Client: The target is 4-carboxymuconolactone decarboxylase: MTEDEAHATLRARGRQEMREILGAPFTEAHDAATTPFTAPVAALVEEMAYASLWTRPHLDRKQRSLITLAMLCALNHPEELRIHLVAALNNGCTADEIREVFTHAVAYCGFPSAIDALRMAEAVLKEEGKL

The starting binder is this nanobody, numbered sequentially along its chain: QVQLQESGGGLVQPGGSLRLSCAASGRLKSSHLASWFRQAPGKEREFVATALWSPSYTFYADSVQGRFTVSRDNAKNTVYLQMNSLKPEDTAVYYCAIARMVSDSSENAYWGQGTQVTVSS

Modelled complex:
């Protein structure tokens, strides 16, 4: 197996993981919008995050979703937070579990970040019929 | 079920502009992807642009980057495609598509009937 073939295998696996976690329509739009300028980072996202990290043992997809929500809240990435809220529901996270992530975040991220995340979570949960 | 109706197509000279609209019959959720595709005669349908819930979260095909702007007005349940600096190769039928982000397949998208854009002298 050449180095190029190994990367292609990991990238194909990463795209499949993205479809299962984020959904096929999102993954396809993201792939279709990749340019020569953005392609190296897109490949790293697929190979490293999805093929190599989301597939690791000891934490399942649900647990990884909750951890991801906490980190995106703490780092104030609301666009990615909204994507991962929908993904968390897809991975089996409950409304109560999501609320508890952001409630816990009050102590470690401060009220503004935690409240903003909680308000976004409430809106997403209502739209998805989970509240 | 969401029904979609595109409008705003027409004949325009190269370098001109058009604004396409796509009216949705149902509420656009933040978990919906709103996309534009186009199909020229004898060619496969191709991706043009996608808007999520935020103006800051959009995707564009390389061929239209910097010339086209996708947006959505969630209060009006309408998706827009502003097309500037139009070229003859932009000539196609333009389709609006709405899909849930976490769908198992893009084939579960709702599609409009299309609107013709023709760019010629």
């Amino acid at each position: 197996m050449t180095e190029d073939e190994a990367h292609a295998t990991l990238r194909a696996r990463g795209r499949q993981e993205m479809r299962e976690i984020l959904g096929a329509p999102f993954t396809e739009a993201h792939d279709a919008a990749t340019t020569p300028f953005t392609a190296p980072v897109a490949a790293l996202v697929e190979e490293m995050a999805y093929a190599s990290l989301w597939t690791r043992p000891h934490l399942d997809r649900k647990q990884r979703s909750l951890i991801t929500l906490a980190m995106l809240c703490a780092l104030n990435h609301p666009e990615e937070l909204r994507i991962h809220l929908v993904a968390a529901l897809n991975n089996g996270c409950t409304a109560d579990e999501i609320r508890e992530v952001f409630t816990h975040a009050v102590a470690y991220c401060g009220f503004p970040s935690a409240i903003d995340a909680l308000r976004m979570a409430e809106a997403v949960l209502k739209e998805e019929g989970k509240l | 079920q969401v029904q979609l109706q595109e409008s705003g197509g027409g004949l325009v000279q190269p370098g001109g502009s058009l604004r396409l609209s796509c009216a949705a019959s149902g509420r656009l959720k933040s978990s919906h992807l709103a996309s534009w595709f186009r199909q020229a005669p004898g060619k496969e349908r191709e991706f043009v642009a996608t808007a999520l819930w935020s103006p800051s979260y959009t995707f564009y095909a390389d061929s239209v980057q910097g010339r086209f702007t996708v947006s959505r007005d969630n209060a009006k349940n309408t998706v827009y495609l502003q097309m500037n600096s139009l070229k003859p190769e932009d000539t196609a039928v333009y389709y609006c598509a709405i899909a849930r982000m976490v769908s198992d397949s893009s084939e579960n998208a709702y599609w409009g009937q299309g609107t013709q854009v023709t760019v010629s002298s």

Consultant: Every structure and binding outcome here comes from computation rather than measurement.

Client: Is predicted binding preserved, improved or reduced following the binder mutations Lys29→Arg and Asp104→Thr?

Consultant: Preserved, so the starting design stays. In CDR1, arginine keeps lysine's hydrogen bond to the backbone of target Glu127 and also rests against that residue, with no evident benefit. In CDR3, position 104 only grazes target Ala24, whether as aspartate or threonine.

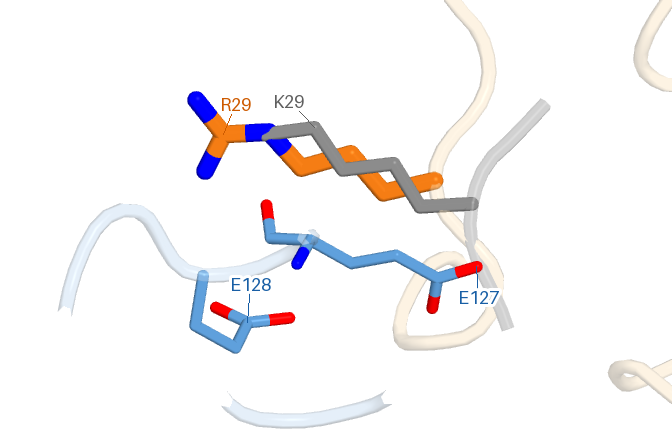
Lys29→Arg beside target Glu127 and Glu128, with the old side chain gray, the new one orange and target residues blue. Throughout, dashed lines are the polar contacts of just the one model drawn; a bond that most other predictions lack is treated as absent in the text.

Client: How does Ala99→Gly alter the way the binder recognises the target?

Consultant: Predicted recognition worsens, and alanine stays. Ala99 in CDR3 sits against target Pro25, while the glycine variant cannot be placed reliably on the target. Removing the methyl group may cost a small hydrophobic contact and loosen the loop.

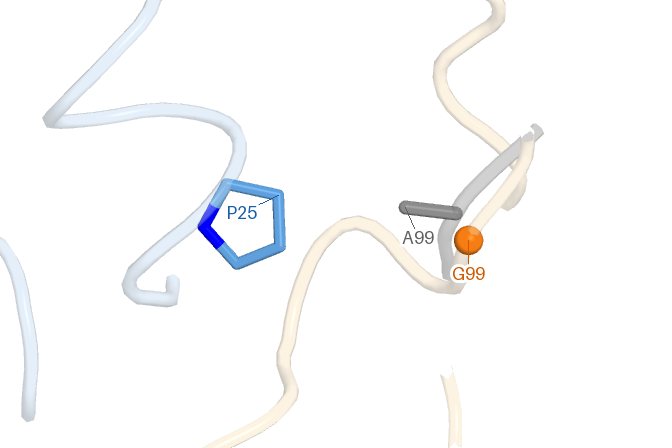
Ala99→Gly beside target Pro25.

Client: After Tyr57→Arg and Asp104→Ser, does the binder attach better than before?

Consultant: No, it is predicted to attach about as before, so neither is kept. Tyr57 in CDR2 lies against target Glu79 and Ile83. Arginine still touches Glu79 but trades Ile83 for a salt bridge to target Glu80, perhaps an even exchange here. Ser104, like the aspartate, hardly reaches target Ala24.

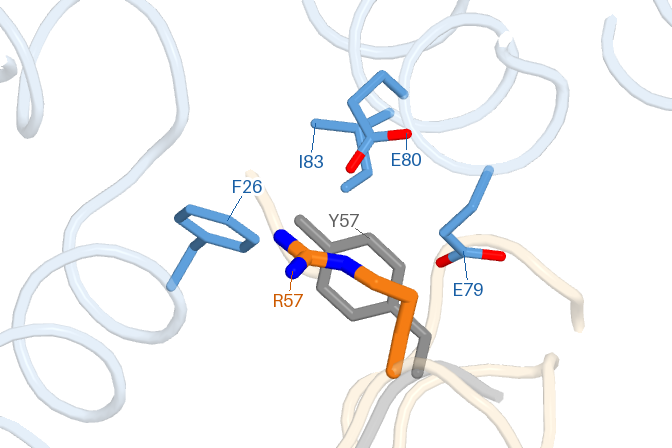
Tyr57→Arg with target Phe26, Glu79, Glu80 and Ile83.

Client: Following Arg100→Asn, how does the binder compare with the best design so far?

Consultant: It is predicted to bind comparably, and the starting design remains. Arg100 in CDR3 forms a salt bridge with target Glu128, whereas the shorter, neutral asparagine only brushes target Pro25 and Glu128. That particular bridge appears dispensable.

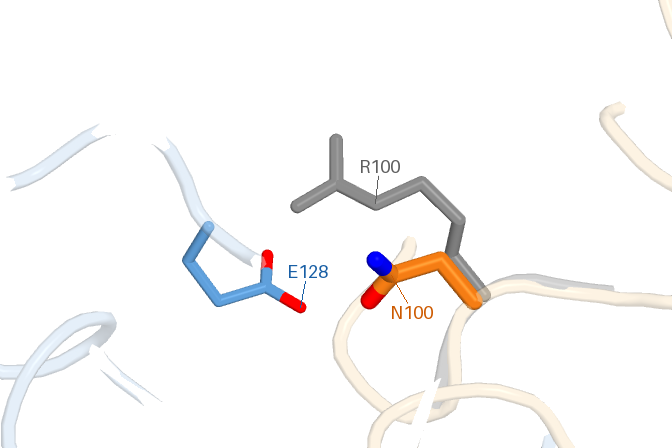
Arg100→Asn beside target Glu128.

Client: How does a variant combining Tyr57→Arg and Arg100→Asn fare?

Consultant: It fares better in the predictions and becomes the best design so far. Arg57 again pairs with target Glu80, and Asn100 gives up the bridge to target Glu128, which binder Lys29 now takes over. Lys29 also settles against target Glu127, and binder Ser54 against target Glu79, while binder Ser31, Met101 and Val102 lose contact with target Val86, Ile83 and Asn90, respectively. Neither mutation helps in its earlier variant, so the gain seems to belong to the pair, possibly through better placement of positive charges among the target's glutamates.

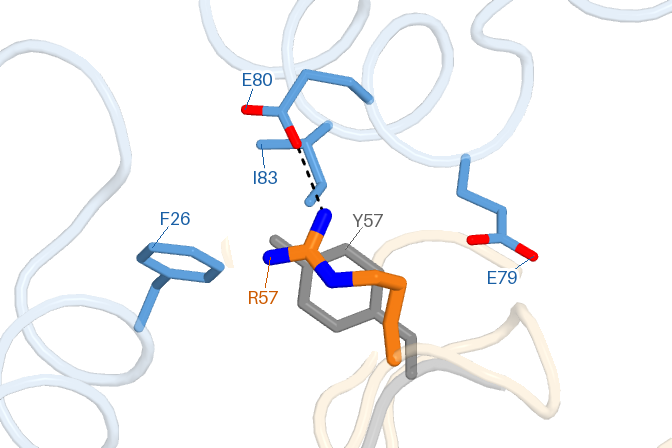
Tyr57→Arg among target Phe26, Glu79, Glu80 and Ile83.

Client: With those two carried forward, is binding preserved, improved or reduced following Val102→Gln?

Consultant: Predicted binding is preserved, and valine stays. This CDR3 residue now touches target Glu128, and glutamine lies against target Asn90 instead. Elsewhere, gains such as a hydrogen bond from binder Ser30 to target Arg82 may offset losses such as the bond from binder Ser103's backbone to Asn90.

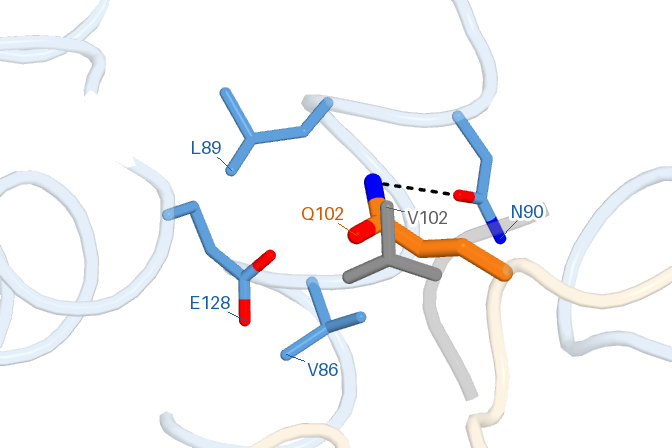
Val102→Gln with target Val86, Leu89, Asn90 and Glu128.

Client: How does Lys29→Ile alter recognition of the target?

Consultant: Predicted recognition worsens sharply, so lysine stays. Lys29 lies along target Glu127 and forms a salt bridge with target Glu128. With isoleucine, no dependable bound arrangement emerges. A branched hydrocarbon cannot pair with a carboxylate and probably suits this acidic patch poorly.

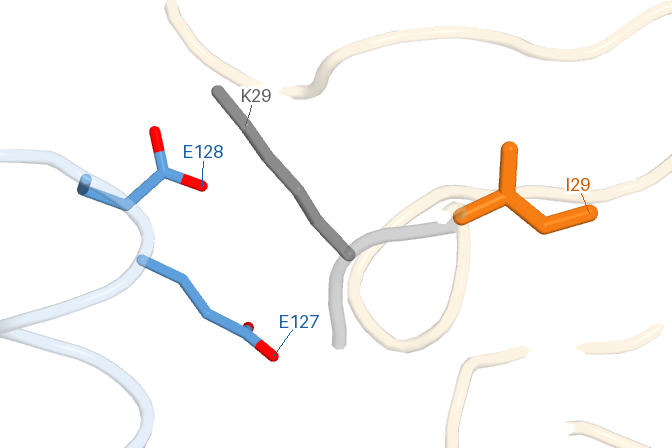
Lys29→Ile near target Glu127 and Glu128, with the variant laid onto the earlier design's pose.

Client: After Lys29→Arg and Ser30→Lys, does the binder attach better?

Consultant: No, it is predicted to attach far less well, and both are dropped. Ser30 in CDR1 touches target Arg82 and hydrogen-bonds to target Glu127 through backbone and side chain, next to the Lys29 salt bridge. The variant's placement is too uncertain to read contacts from. A long, positive lysine might crowd the site or repel Arg82, but Arg29 could share the blame, since it is seen to be tolerated only in the starting background.

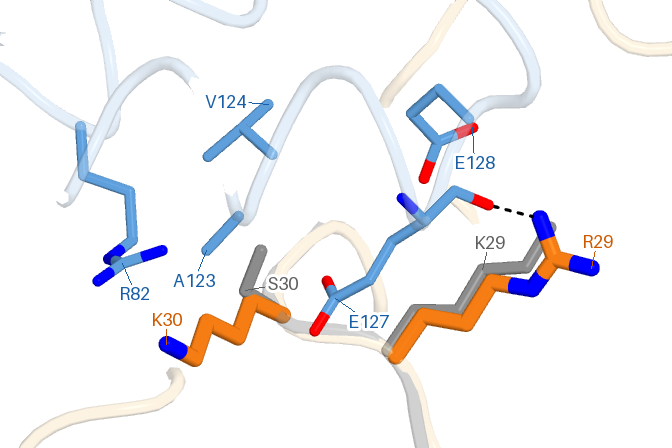
Ser30→Lys and Lys29→Arg with target Arg82, Val124, Glu127 and Glu128.

Client: Following Phe59→Tyr, how does the binder compare with the best design so far?

Consultant: Its computed binding is comparable, and phenylalanine stays. Phe59 in CDR2 nestles against target Phe26, Ala29, His30 and Ala33, along one face of a helix. Tyrosine retains Phe26 and Ala33, suggesting that either ring serves and the hydroxyl adds little.

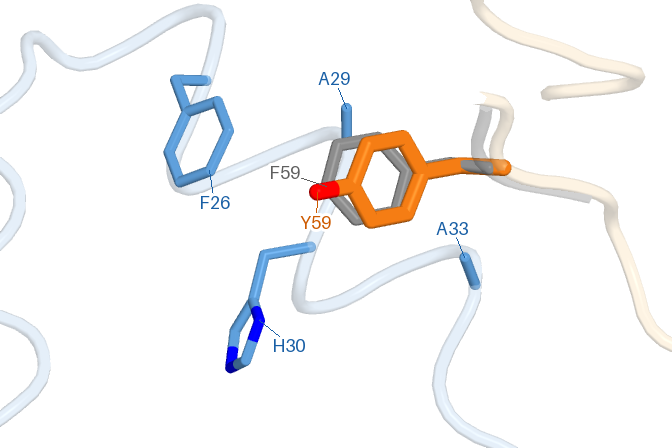
Phe59→Tyr with target Phe26, Ala29, His30 and Ala33.

Client: How does the Ser103→Tyr variant fare against the target?

Consultant: It fares worse in the predictions and is set aside. Ser103 in CDR3 hydrogen-bonds through its backbone to target Asn90. Tyrosine keeps that bond and also leans on Asn90, while binder Phe59 loses target His30. The ring may be too bulky, but the contacts do not clearly explain the decline.

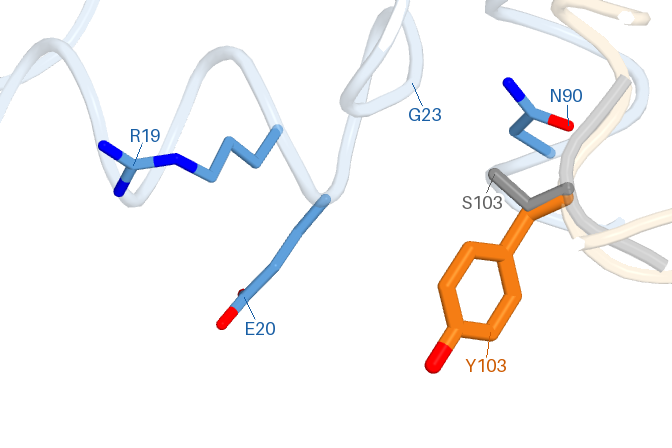
Ser103→Tyr with target Arg19, Glu20, Gly23 and Asn90.

Client: Is binding preserved, improved or reduced following Ser31→Gly and Asn100→Ile?

Consultant: Predicted binding is greatly reduced, so neither is kept. Ser31 in CDR1 hydrogen-bonds to target Glu128, while Asn100 only skims target Pro25 and Glu128. The variant has no trustworthy position on the target. Glycine removes a hydroxyl and adds flexibility, and isoleucine puts a hydrophobic group near a charge; either or both could be responsible.

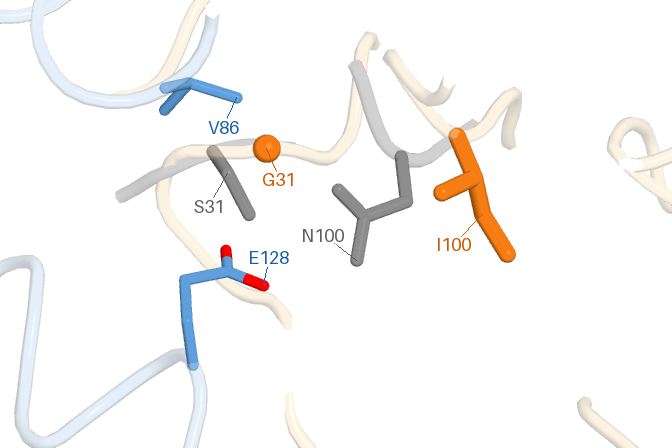
Ser31→Gly and Asn100→Ile with target Val86 and Glu128.

Client: How does Ser103→Asn alter the way the binder recognises the target?

Consultant: Predicted recognition improves, making this the best design so far. Asparagine keeps serine's backbone bond to target Asn90, rests against that residue, and adds hydrogen bonds to the backbone of target Arg19 and Glu20. Tyrosine also rests on Asn90 yet does worse, so the likelier source of the gain is the compact amide reaching the target's backbone.

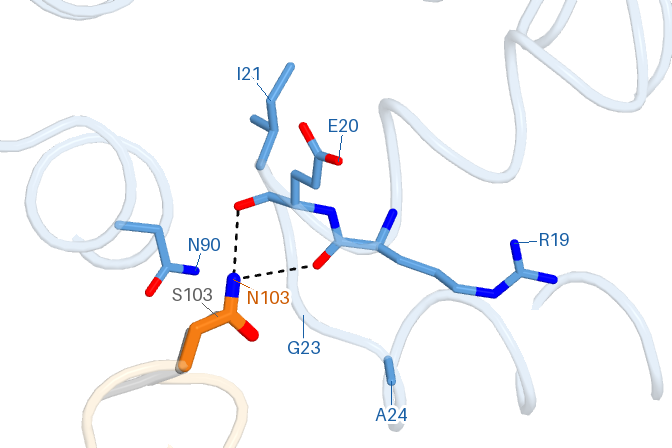
Ser103→Asn with target Arg19, Glu20, Gly23 and Asn90.

Client: With Asn103 in place, does the binder attach better after Pro55→Ser?

Consultant: Yes, it is predicted to attach better, and serine is carried forward. Pro55 in CDR2 makes no lasting contact, whereas serine hydrogen-bonds to target Glu79 and lies against target Arg82. Elsewhere, binder Ser30 gains contact with target Val124, and binder Ser31 adds a backbone bond to target Glu128. Binder Lys29 now touches Glu128 without a salt bridge, and binder Trp53 loses Arg82. The new hydroxyl and a less constrained backbone may both contribute.

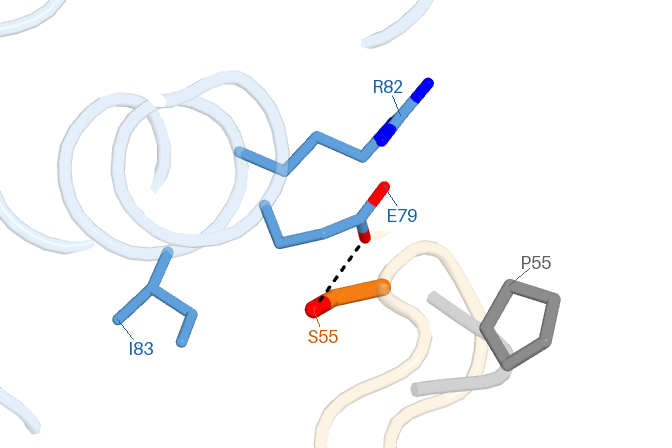
Pro55→Ser with target Glu79, Arg82 and Ile83, the old binder laid onto the new pose.

Client: Following Ser31→Asp, how does the binder compare with the best design so far?

Consultant: It is predicted to bind far worse, so serine stays. Ser31 hydrogen-bonds to target Glu128 through both hydroxyl and backbone, and the aspartate variant finds no convincing fit. Replacing a hydrogen-bond donor with a negative charge facing a glutamate probably causes repulsion.

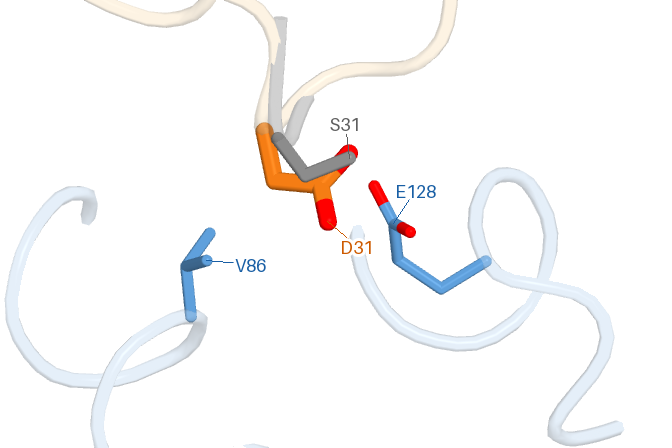
Ser31→Asp near target Val86 and Glu128, with the variant laid onto the earlier design's pose.

Client: How does the Arg57→Tyr variant fare against the target?

Consultant: It fares worse in the predictions, and arginine stays. Arg57 here touches target Ile83 and forms a salt bridge with target Glu80. The restored tyrosine lies against target Glu79 and Ile83 and offers Glu80 a hydrogen bond instead. Binder Lys29 regains its bridge to target Glu128, but binder Ser30 and Ser31 lose their latest contacts. The charge pair at 57 seems useful in this background, although arginine shows no advantage in the earlier variant with Ser104 and Arg100.

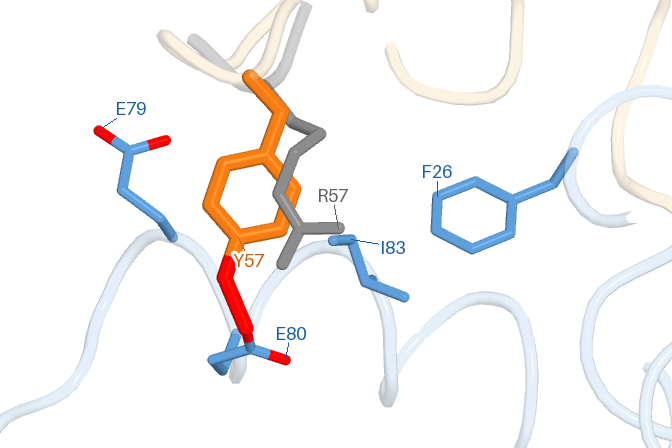
Arg57→Tyr with target Phe26, Glu79, Glu80 and Ile83.

Client: Is binding preserved, improved or reduced following Ser55→Thr?

Consultant: Predicted binding is preserved, and serine stays. Threonine touches target Glu79 and Arg82 but lacks serine's hydrogen bond to Glu79. That bond therefore looks nonessential, and the advantage over proline may come more from a small side chain making contact on a freer backbone.

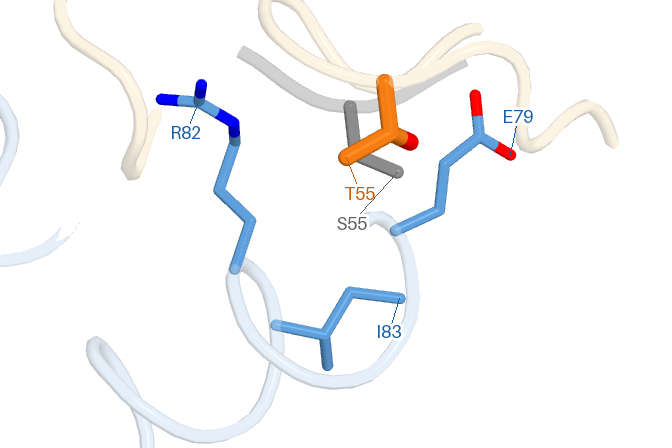
Ser55→Thr with target Glu79, Arg82 and Ile83.

Client: Which design is best overall?

Consultant: The one carrying Pro55→Ser, Tyr57→Arg, Arg100→Asn and Ser103→Asn. It is predicted to bind far better than the start, with moderate confidence in its modelled interface. Its sequence is: QVQLQESGGGLVQPGGSLRLSCAASGRLKSSHLASWFRQAPGKEREFVATALWSSSRTFYADSVQGRFTVSRDNAKNTVYLQMNSLKPEDTAVYYCAIANMVNDSSENAYWGQGTQVTVSS

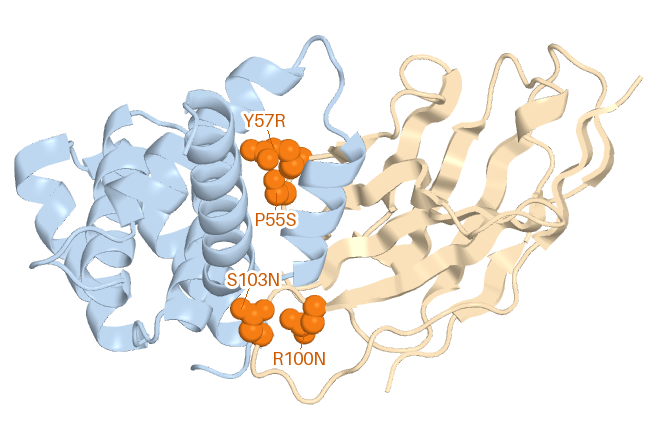
The whole final complex, with the target pale blue, the binder pale orange and side chains that differ from the start as orange spheres.

Client: What does this target want from a binder?

Consultant: The predictions favor hydrogen-bond donors and well-placed positive charges facing its glutamates. In CDR1, that means Lys29, Ser30 and Ser31 at target Glu127 and Glu128. In CDR2, it means serine or threonine at 55 beside target Glu79 and Arg82, and Arg57 paired with target Glu80, accompanied by Asn100 in CDR3. At binder position 103, they favor a compact amide that reaches the backbone of target Arg19 and Glu20.

The modelled nonpolar contacts come from binder Leu33, Phe47, Leu52, Phe59, Ala99 and Met101, which cover the target helix from Pro25 to Ala33, plus target Ile83 and Val86. Of these, only 59 and 99 are varied: either aromatic ring serves at 59, and alanine beats glycine at 99.

The predictions disfavor isoleucine at 29 and aspartate at 31 strongly, along with the pairs Arg29 with Lys30 and Gly31 with Ile100. Tyrosine at 103 is also best avoided, as are proline at 55 and, once the other mutations are in place, tyrosine at 57.